# Antibody Fv substitutions against a bacterial DUF2200 domain-containing protein

The target is a bacterial DUF2200 domain-containing protein: MNVFEMPTSKVLPLLKAKALKKGRTQDEFHAVVSWLTGYGAEDIEAMMDEDVPYGDFFRNAPCLNPNRALITGKVCGVAVESIEDPLMRELRYLDKLVDELAKGRPLEKICRA

The starting Fv, numbered sequentially along each chain, is: VH: QVQLQESGPGLVKPSETLSLTCTVSGFSVSRHHWHWVRQAPGKGLEWLGVINLEGRTFYNTPFTSRLTISVDTSKNQFSLKLSSVTAADTAVYYCARLLAFVFDHWGQGTLVTVSS VL: EIVLTQSPDFQSVTPKEKVTITCRASQSSGTLVHWYQQKPDQSPKLLIKHTSTLVSGIPSRFSGSGSGTDFTLTINSLEAEDAATYYCQQIYDGQYTFGQGTKLEIK

Computed backbone of the complex, before any changes:
């Protein structure tokens, strides 16, 4: 299945649930997504109900953080810095950050400076 | 409920600066992305620019040298300044909120005429 | 730069008929198109978001479709209150682009 064609309403809630199950808060999830994409908390929650293709969530992000290039390490068995397709790399950046949230990493370390 | 209202002078002389303010009520200006869109008489909609929730601005290319968008959180307002105006800048000016890719709330619009 | 070209620019229409308005992007962006209605002396009003999603409170006679460079707004069984100017809009690479508008008038 092409992940870029999946509805945002079917993917983004799963990422939020992953963080919440590990004791993180909704505000922390929002802060991480906002840091990466420029979406505000209200945008993020509105997107939980939208069938917009998940690829478009990244293509139309209000402000992709230039410091996202500092994100390294594996998610889903692949080092994010090795991903050649730009859109897949944007998507996997978010996967990596949510994984870090779920593993208890402090927010100030997740949001690279 | 979010409401937007534009305000400012309706008449501006050529070469001067057009200055408008959008007053936001029902929600904090610091929580959303705020846009300015204009419409010359009898013409279509033209996007001018945005100030995002982090205070960064992005302008439509023709306006990058003349346009300034700013926010005043203490008054729950955001503002437009367009310098060196000509008759071509005569238009109805709208402020608008972008949420989930769409302009879901618009002000009433205010006509600004550029004339001697 | 993306240019959105609507067709037709103007159409005089009969109530109860089907109306089709097209929006063509100058190049494929892979992104969605949104549709707004504007009546005289009023601000724009969102009708269709994300190419085909009808906004809550908008009559079901409105529908949207399309992909790539070609998008369509359809009004099935036009009503008198649908006399307005219609705009398509797209976001691409940080730019917000509107079509030039399509004005519908009732015969």

All structures and changes in binding described here are computed predictions, not measurements.

## Light-chain T to G at position 31

The first mutant changes light-chain T to G at position 31, in CDR-L1, and is a much poorer predicted binder than the start. The threonine only grazes target D56, R59 and N60, and glycine keeps just a faint contact with D56. So small a loss hardly explains the result, though glycine may also loosen the loop. The starting design remains the current lead.

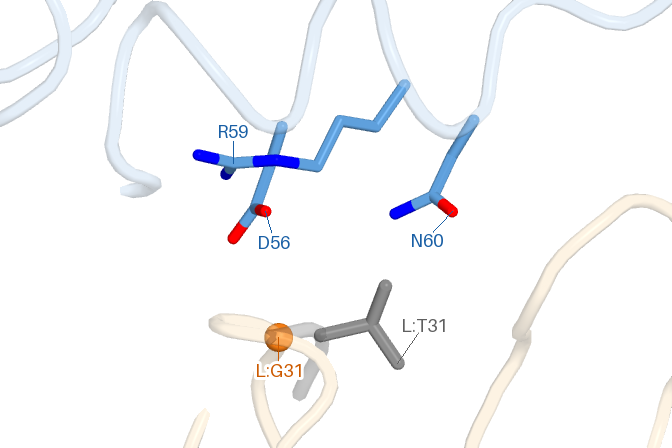
Light-chain T to G at position 31 near target D56, R59 and N60, with the old side chain gray, the new one orange and the target's residues blue. Throughout, dashed lines are the polar contacts of just the one model drawn; the description keeps to bonds found in a majority of the models.

## Heavy-chain R to N at position 56 and light-chain G to L at position 30

Pairing heavy-chain R to N at position 56 with light-chain G to L at position 30 is predicted to weaken binding. In CDR-H2, the long arginine rests against target C63, which asparagine scarcely reaches. In CDR-L1, the leucine's backbone gains a hydrogen bond to target R59, where glycine makes only a glancing contact. Either substitution could carry the cost, and neither is kept.

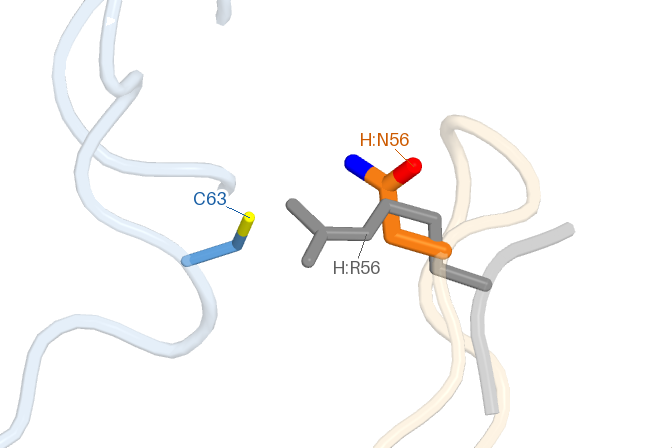
Heavy-chain R to N at position 56, beside target C63.

## Heavy-chain A to F at position 100 and light-chain L to H at position 32

Predicted affinity is far lower with heavy-chain A to F at position 100 and light-chain L to H at position 32. In the current lead, the CDR-H3 alanine sits against target M47 while its backbone hydrogen-bonds to D43, and the CDR-L1 leucine covers target V52. The mutant cannot be placed reliably on the target. Plausibly the phenyl ring is too large for the alanine's space, or polar histidine is a poor partner for valine.

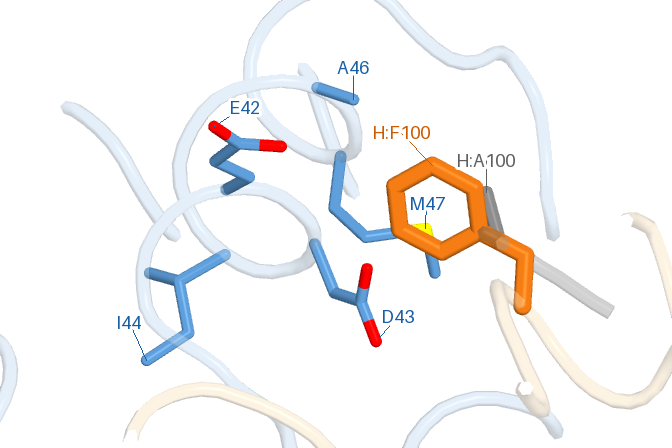
Heavy-chain A to F at position 100, with target E42, D43, I44, A46 and M47.

## Heavy-chain L to Y at position 99

With heavy-chain L to Y at position 99 alone, the modelled interaction gets much weaker. This CDR-H3 leucine lies along target E42 and D43, in a helix, and tyrosine extends the contact to A46. However, heavy-chain H33 loses its hydrogen bond to target D43, and the contact with target D56 passes from heavy-chain F101 to light-chain L32. The larger side chain seems to gain surface by disturbing its neighbors.

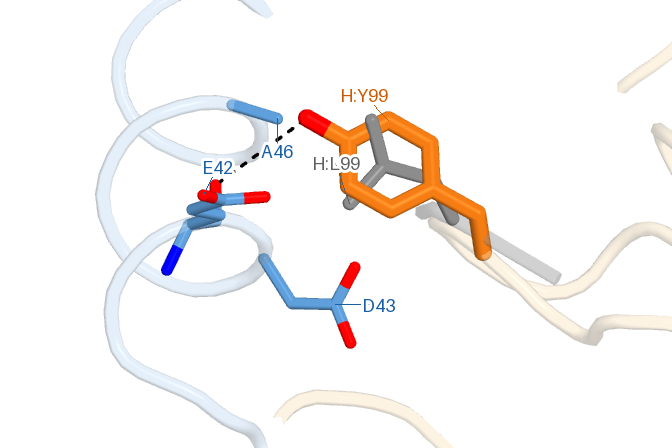
Heavy-chain L to Y at position 99, with target E42, D43 and A46.

## Heavy-chain R to G at position 31 and L to Y at position 99

This mutant combines heavy-chain R to G at position 31 with L to Y at position 99, and is a far poorer predicted binder. Glycine removes the CDR-H1 side chain that forms a salt bridge with target E42, and no dependable model of the complex emerges. Because the tyrosine is already very costly alone, the value of that bridge cannot be separated out.

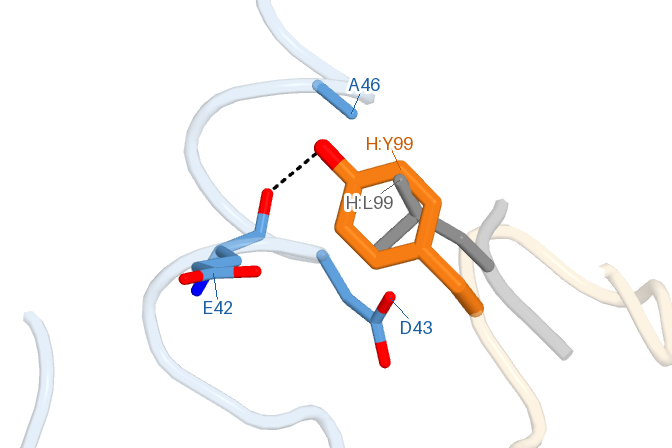
Target E42, D43 and A46 around heavy-chain L to Y at position 99.

## Heavy-chain R to K at position 31 and F to Y at position 101

Heavy-chain R to K at position 31 and F to Y at position 101 together lower predicted affinity. Lysine keeps the charge but loses the salt bridge to target E42, which pairs with heavy-chain R97 instead. In CDR-H3, the phenylalanine nestles among target Y39, M47, V52, D56 and N60. Tyrosine occupies much the same site, adding hydrogen bonds to target Y39 and the backbone of D56. Those bonds may not repay the cost of stripping water from the hydroxyl, or the loss of arginine may dominate.

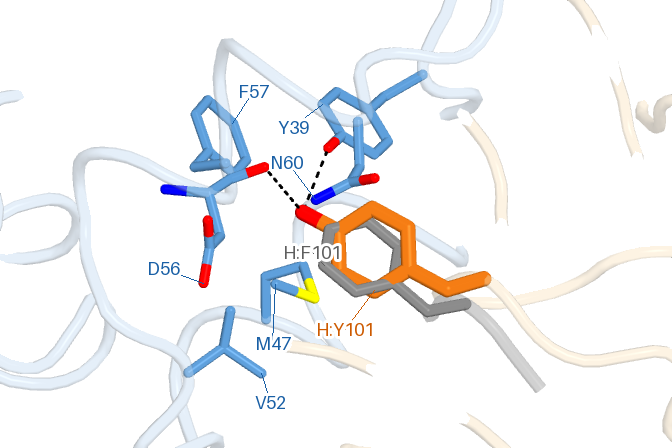
Heavy-chain F to Y at position 101, among target Y39, M47, V52, D56, F57 and N60.

## Heavy-chain F to R at position 27 and F to E at position 101

Changing heavy-chain F to R at position 27 and F to E at position 101 is predicted to weaken binding sharply. The first ring, in CDR-H1, leans on target E42, and the second meets the largely nonpolar patch of target Y39, M47 and V52. The mutant's placement is too uncertain to assign contacts. A carboxylate in that patch, close to target D56, is a likely liability, although the arginine may contribute.

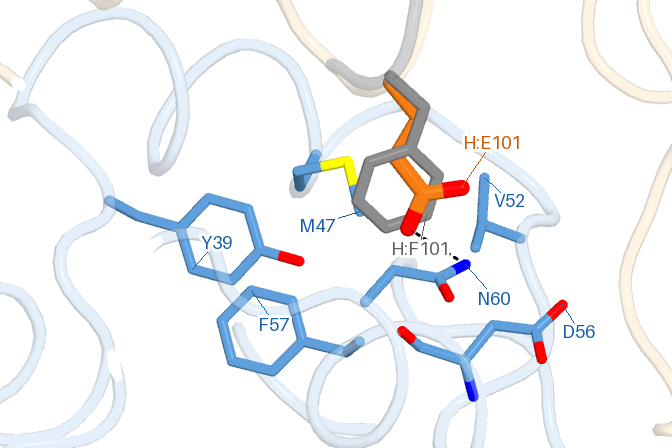
Heavy-chain F to E at position 101, with target Y39, M47, V52, D56, F57 and N60.

## Heavy-chain L to Y at position 53 and A to G at position 100

The modelled interaction gets weaker with heavy-chain L to Y at position 53 and A to G at position 100. In CDR-H2, leucine skims the target's G38 to G40 loop, whereas tyrosine settles against G40 and hydrogen-bonds to target S34. Glycine preserves the backbone bond to target D43 but lacks the methyl group that meets M47. Losing that methyl, and perhaps some CDR-H3 rigidity, may outweigh the added contacts.

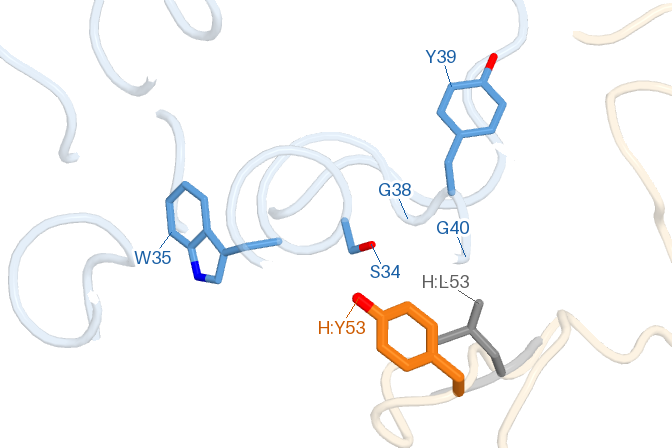
Heavy-chain L to Y at position 53, near target S34, W35, G38, Y39 and G40.

## Light-chain H to F at position 50

Light-chain H to F at position 50, in CDR-L2, gives a much better predicted binder. Histidine contacts target V52, while phenylalanine spans both E50 and V52. A nonpolar ring probably suits the valine and the glutamate's aliphatic stem. The wider interface adjusts too: heavy-chain N52 gains a hydrogen bond to the backbone of target P62, heavy-chain H33 loses its bond to target G38, and light-chain L32 shifts from target V52 to D56. This mutant becomes the current lead.

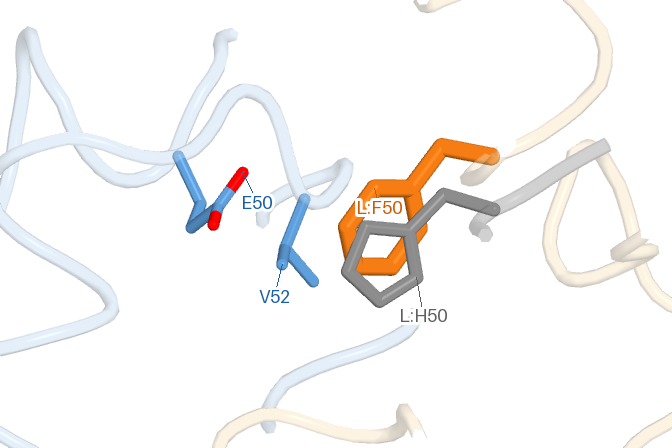
Light-chain H to F at position 50, beside target E50 and V52.

## Heavy-chain E to N at position 54 and L to F at position 99

Against the new lead, heavy-chain E to N at position 54 with L to F at position 99 has lower predicted affinity. The CDR-H2 glutamate lies against target C63, and the shorter asparagine largely lets go. Phenylalanine meets target E42, D43 and A46, all of which leucine already reaches in this background. Given the earlier tyrosine result, the ring is a reasonable suspect, but it is not tested alone.

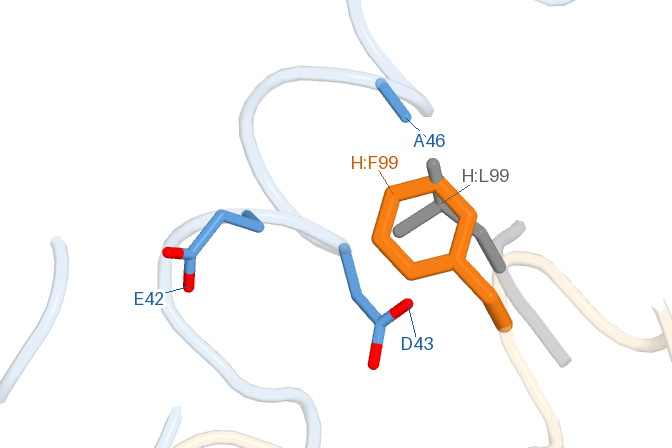
Heavy-chain L to F at position 99, with target E42, D43 and A46.

## Heavy-chain L to T at position 53 and E to F at position 54

Heavy-chain L to T at position 53 and E to F at position 54 make the modelled interaction far weaker. Threonine retains only a trace of leucine's loose contact, at target G40. Phenylalanine abandons the glutamate's partner, target C63, for S34 and G38, and heavy-chain N52 loses its bond to the backbone of target P62. The pair appears to alter how CDR-H2 sits on the target.

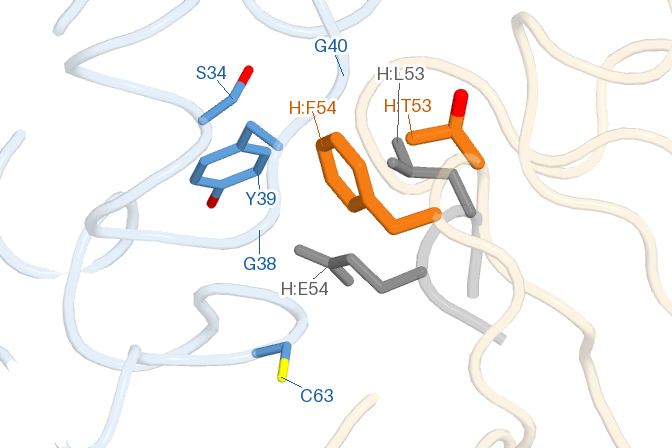
Heavy-chain L to T at position 53 and E to F at position 54, with target S34, G38, Y39, G40 and C63.

## Heavy-chain N to G at position 52 and R to I at position 56

A mutant carrying heavy-chain N to G at position 52 and R to I at position 56 is a poorer predicted binder. Isoleucine maintains arginine's contact with target C63, but glycine has no side-chain amide to bond to the backbone of target P62 and makes no lasting contact. That missing bond is the simplest explanation, though the two effects are not separated.

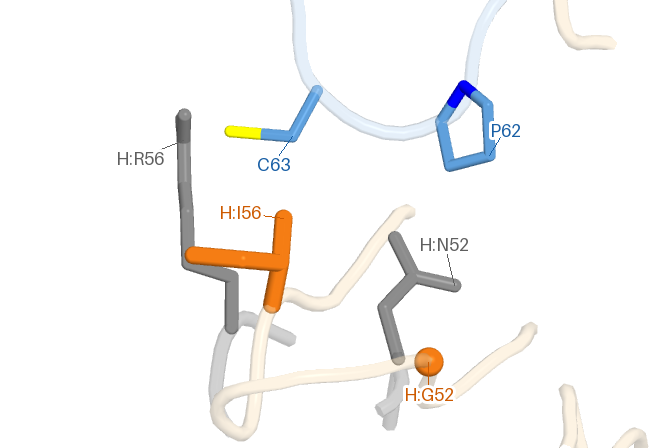
Heavy-chain N to G at position 52 and R to I at position 56, beside target P62 and C63.

## Heavy-chain E to N at position 54 and light-chain F to Y at position 50

Heavy-chain E to N at position 54, now with light-chain F to Y at position 50, is predicted to strengthen binding. Asparagine again draws back from target C63. Tyrosine keeps the ring over target E50 and V52 and extends to D51, which also gains a hydrogen bond from light-chain T53. The new contacts lie on the light-chain side, but the gain belongs to the pair, and both substitutions enter the current lead.

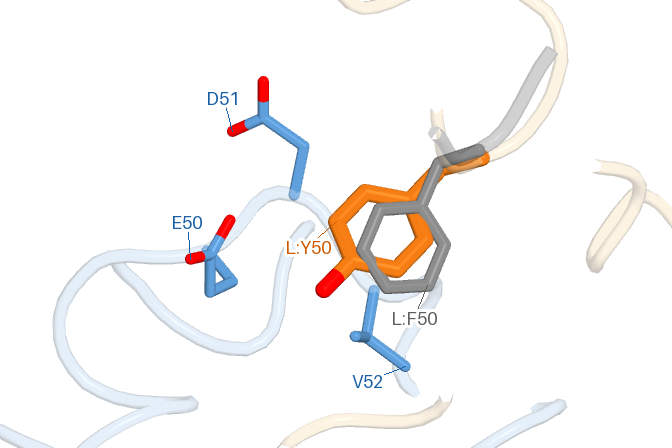
Light-chain F to Y at position 50, with target E50, D51 and V52.

## Heavy-chain H to N at position 33 and light-chain Y to H at position 50

With heavy-chain H to N at position 33 and light-chain Y to H at position 50, predicted affinity is essentially unchanged. In CDR-H1, asparagine trades histidine's bond to target D43 and contact with P62 for a bond to the G38 backbone. The light-chain histidine stays on target V52 and hydrogen-bonds to E50, but loses D51. Since replacing this histidine helps so much earlier, compensation by the asparagine is possible. The current lead stands.

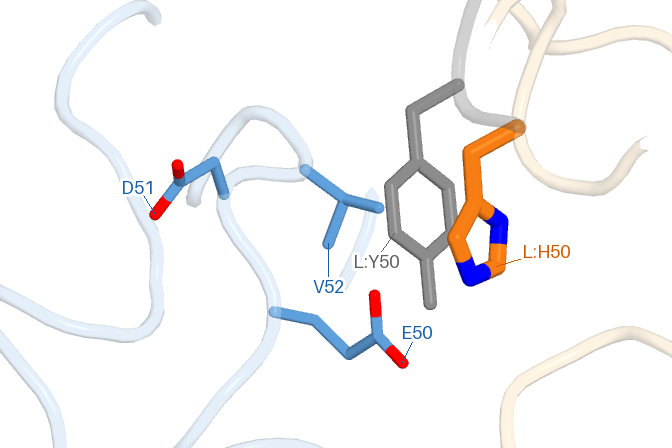
Light-chain Y to H at position 50, with target E50, D51 and V52.

## Heavy-chain F to H at position 27 and light-chain T to N at position 31

Combining heavy-chain F to H at position 27 with light-chain T to N at position 31 weakens the modelled interaction. Histidine replaces the phenyl ring's contact with target E42 by a hydrogen bond. The asparagine's backbone bonds to target D56, where threonine only brushes P53 and D56. The contacts do not explain the decline, although new hydrogen bonds often gain little when they must compete with water.

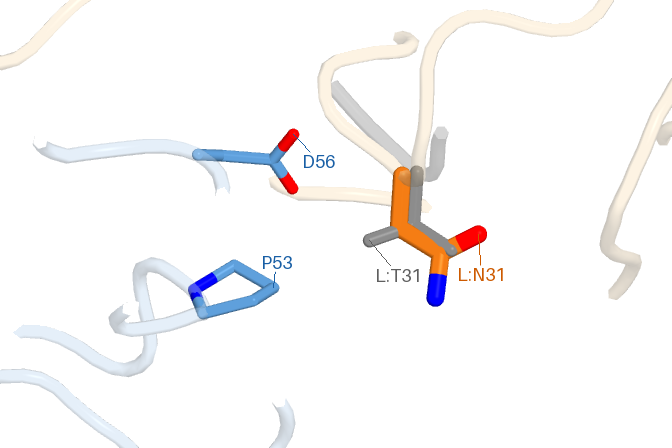
Light-chain T to N at position 31, near target P53 and D56.

## Heavy-chain F to M at position 101 and light-chain G to Y at position 94

After heavy-chain F to M at position 101 and light-chain G to Y at position 94, predicted affinity is higher. Flexible, nonpolar methionine holds target M47, V52 and N60 while giving up Y39. In CDR-L3, where glycine makes no consistent contact, tyrosine lies over target P62 and C63 and hydrogen-bonds to the backbone of L64. Heavy-chain F58 also closes on target C63. The added surface plausibly helps, though neither substitution is isolated, and both pass into the current lead.

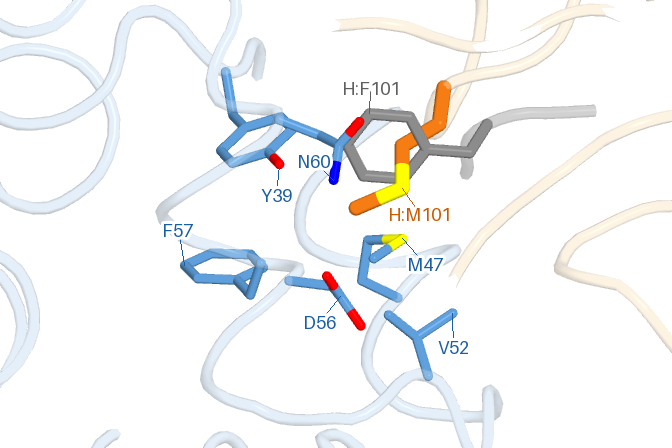
Heavy-chain F to M at position 101, among target Y39, M47, V52, D56, F57 and N60.

## Heavy-chain H to N at position 33 and light-chain Y to H at position 50, in a new background

Repeating heavy-chain H to N at position 33 and light-chain Y to H at position 50 on this lead gives a comparable predicted binder. Asparagine again exchanges target D43 and P62 for the G38 backbone, while the light-chain histidine covers target E50 and V52 much as tyrosine does. The pair looks like a workable alternative arrangement, but it is not carried forward.

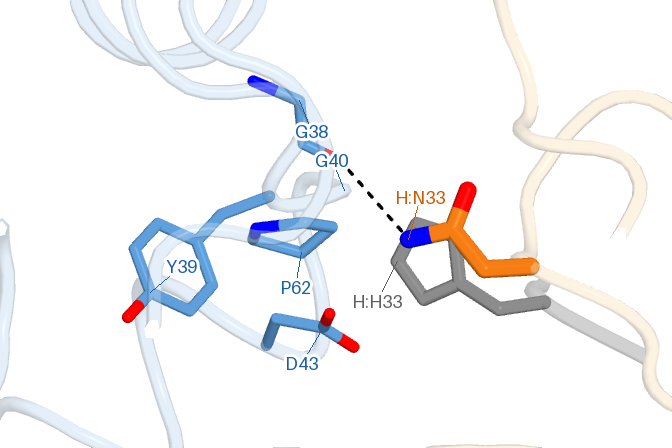
Heavy-chain H to N at position 33, with target G38, Y39, G40, D43 and P62.

## Heavy-chain L to Y at position 53

On its own, heavy-chain L to Y at position 53 leaves the modelled interaction about as strong as before. Tyrosine turns leucine's loose approach to target G38, Y39 and G40 into close contact, without evident benefit, and is not kept. This points to heavy-chain G100 as the likelier cost in their earlier pairing, although the background differs.

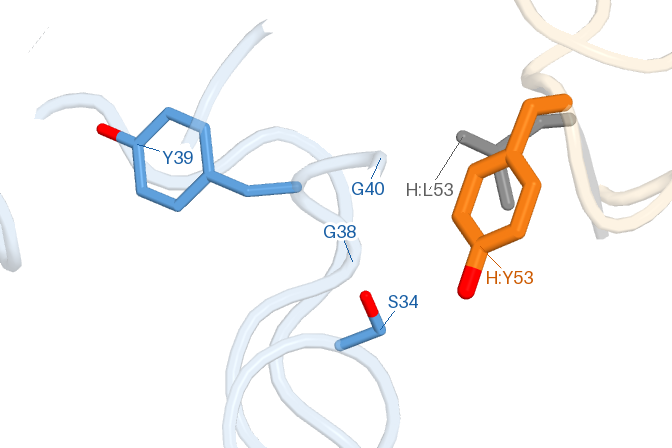
Heavy-chain L to Y at position 53, near target S34, G38, Y39 and G40.

## The final design and what the predictions favor

The best design carries heavy-chain N54 and M101 with light-chain Y50 and Y94. It is a far better predicted binder than the start, and its interface is modelled with confidence.

Its sequence is: VH: QVQLQESGPGLVKPSETLSLTCTVSGFSVSRHHWHWVRQAPGKGLEWLGVINLNGRTFYNTPFTSRLTISVDTSKNQFSLKLSSVTAADTAVYYCARLLAMVFDHWGQGTLVTVSS VL: EIVLTQSPDFQSVTPKEKVTITCRASQSSGTLVHWYQQKPDQSPKLLIKYTSTLVSGIPSRFSGSGSGTDFTLTINSLEAEDAATYYCQQIYDYQYTFGQGTKLEIK

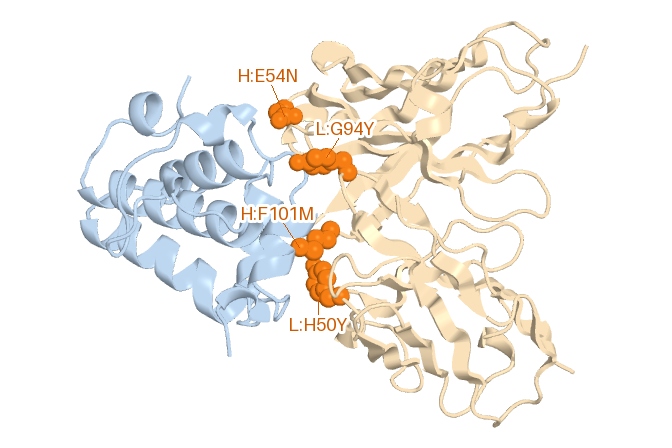
The whole final complex, with the target pale blue, the binder pale orange and the side chains that differ from the start as orange spheres.

At the target helix bearing E42, D43 and M47, the predictions favor a close fit by modest side chains: heavy-chain L99 along the helix and A100 against M47, with its backbone bonded to D43. Heavy-chain F27, R31 and H32 surround target E42, the arginine supplying a salt bridge. Heavy-chain H33 bonds to target D43, though asparagine serves about as well when paired with light-chain H50. Heavy-chain position 101 suits a nonpolar residue, methionine or phenylalanine, against target M47, V52 and N60.

On the target's loops, the clearest preference is for phenylalanine or tyrosine at light-chain position 50, over target E50 and V52, next to the salt bridge from light-chain K49 to target E50. The target's P62 to L64 stretch is held by light-chain Y94 and heavy-chain N52, R56 and F58, which combine broad side-chain contact with hydrogen bonds to its backbone.

The predictions argue against tyrosine at heavy-chain position 99 and glycine at light-chain position 31, where threonine ends up bonded to target D56. Less directly, from paired substitutions in the heavy chain, they disfavor phenylalanine at 54, 99 or 100, glycine at 52 or 100, a charge or hydroxyl at 101, and replacing F27, R31 or R56. Overall they favor adding aromatic contact on the target's loops while preserving the snug fit of CDR-H3.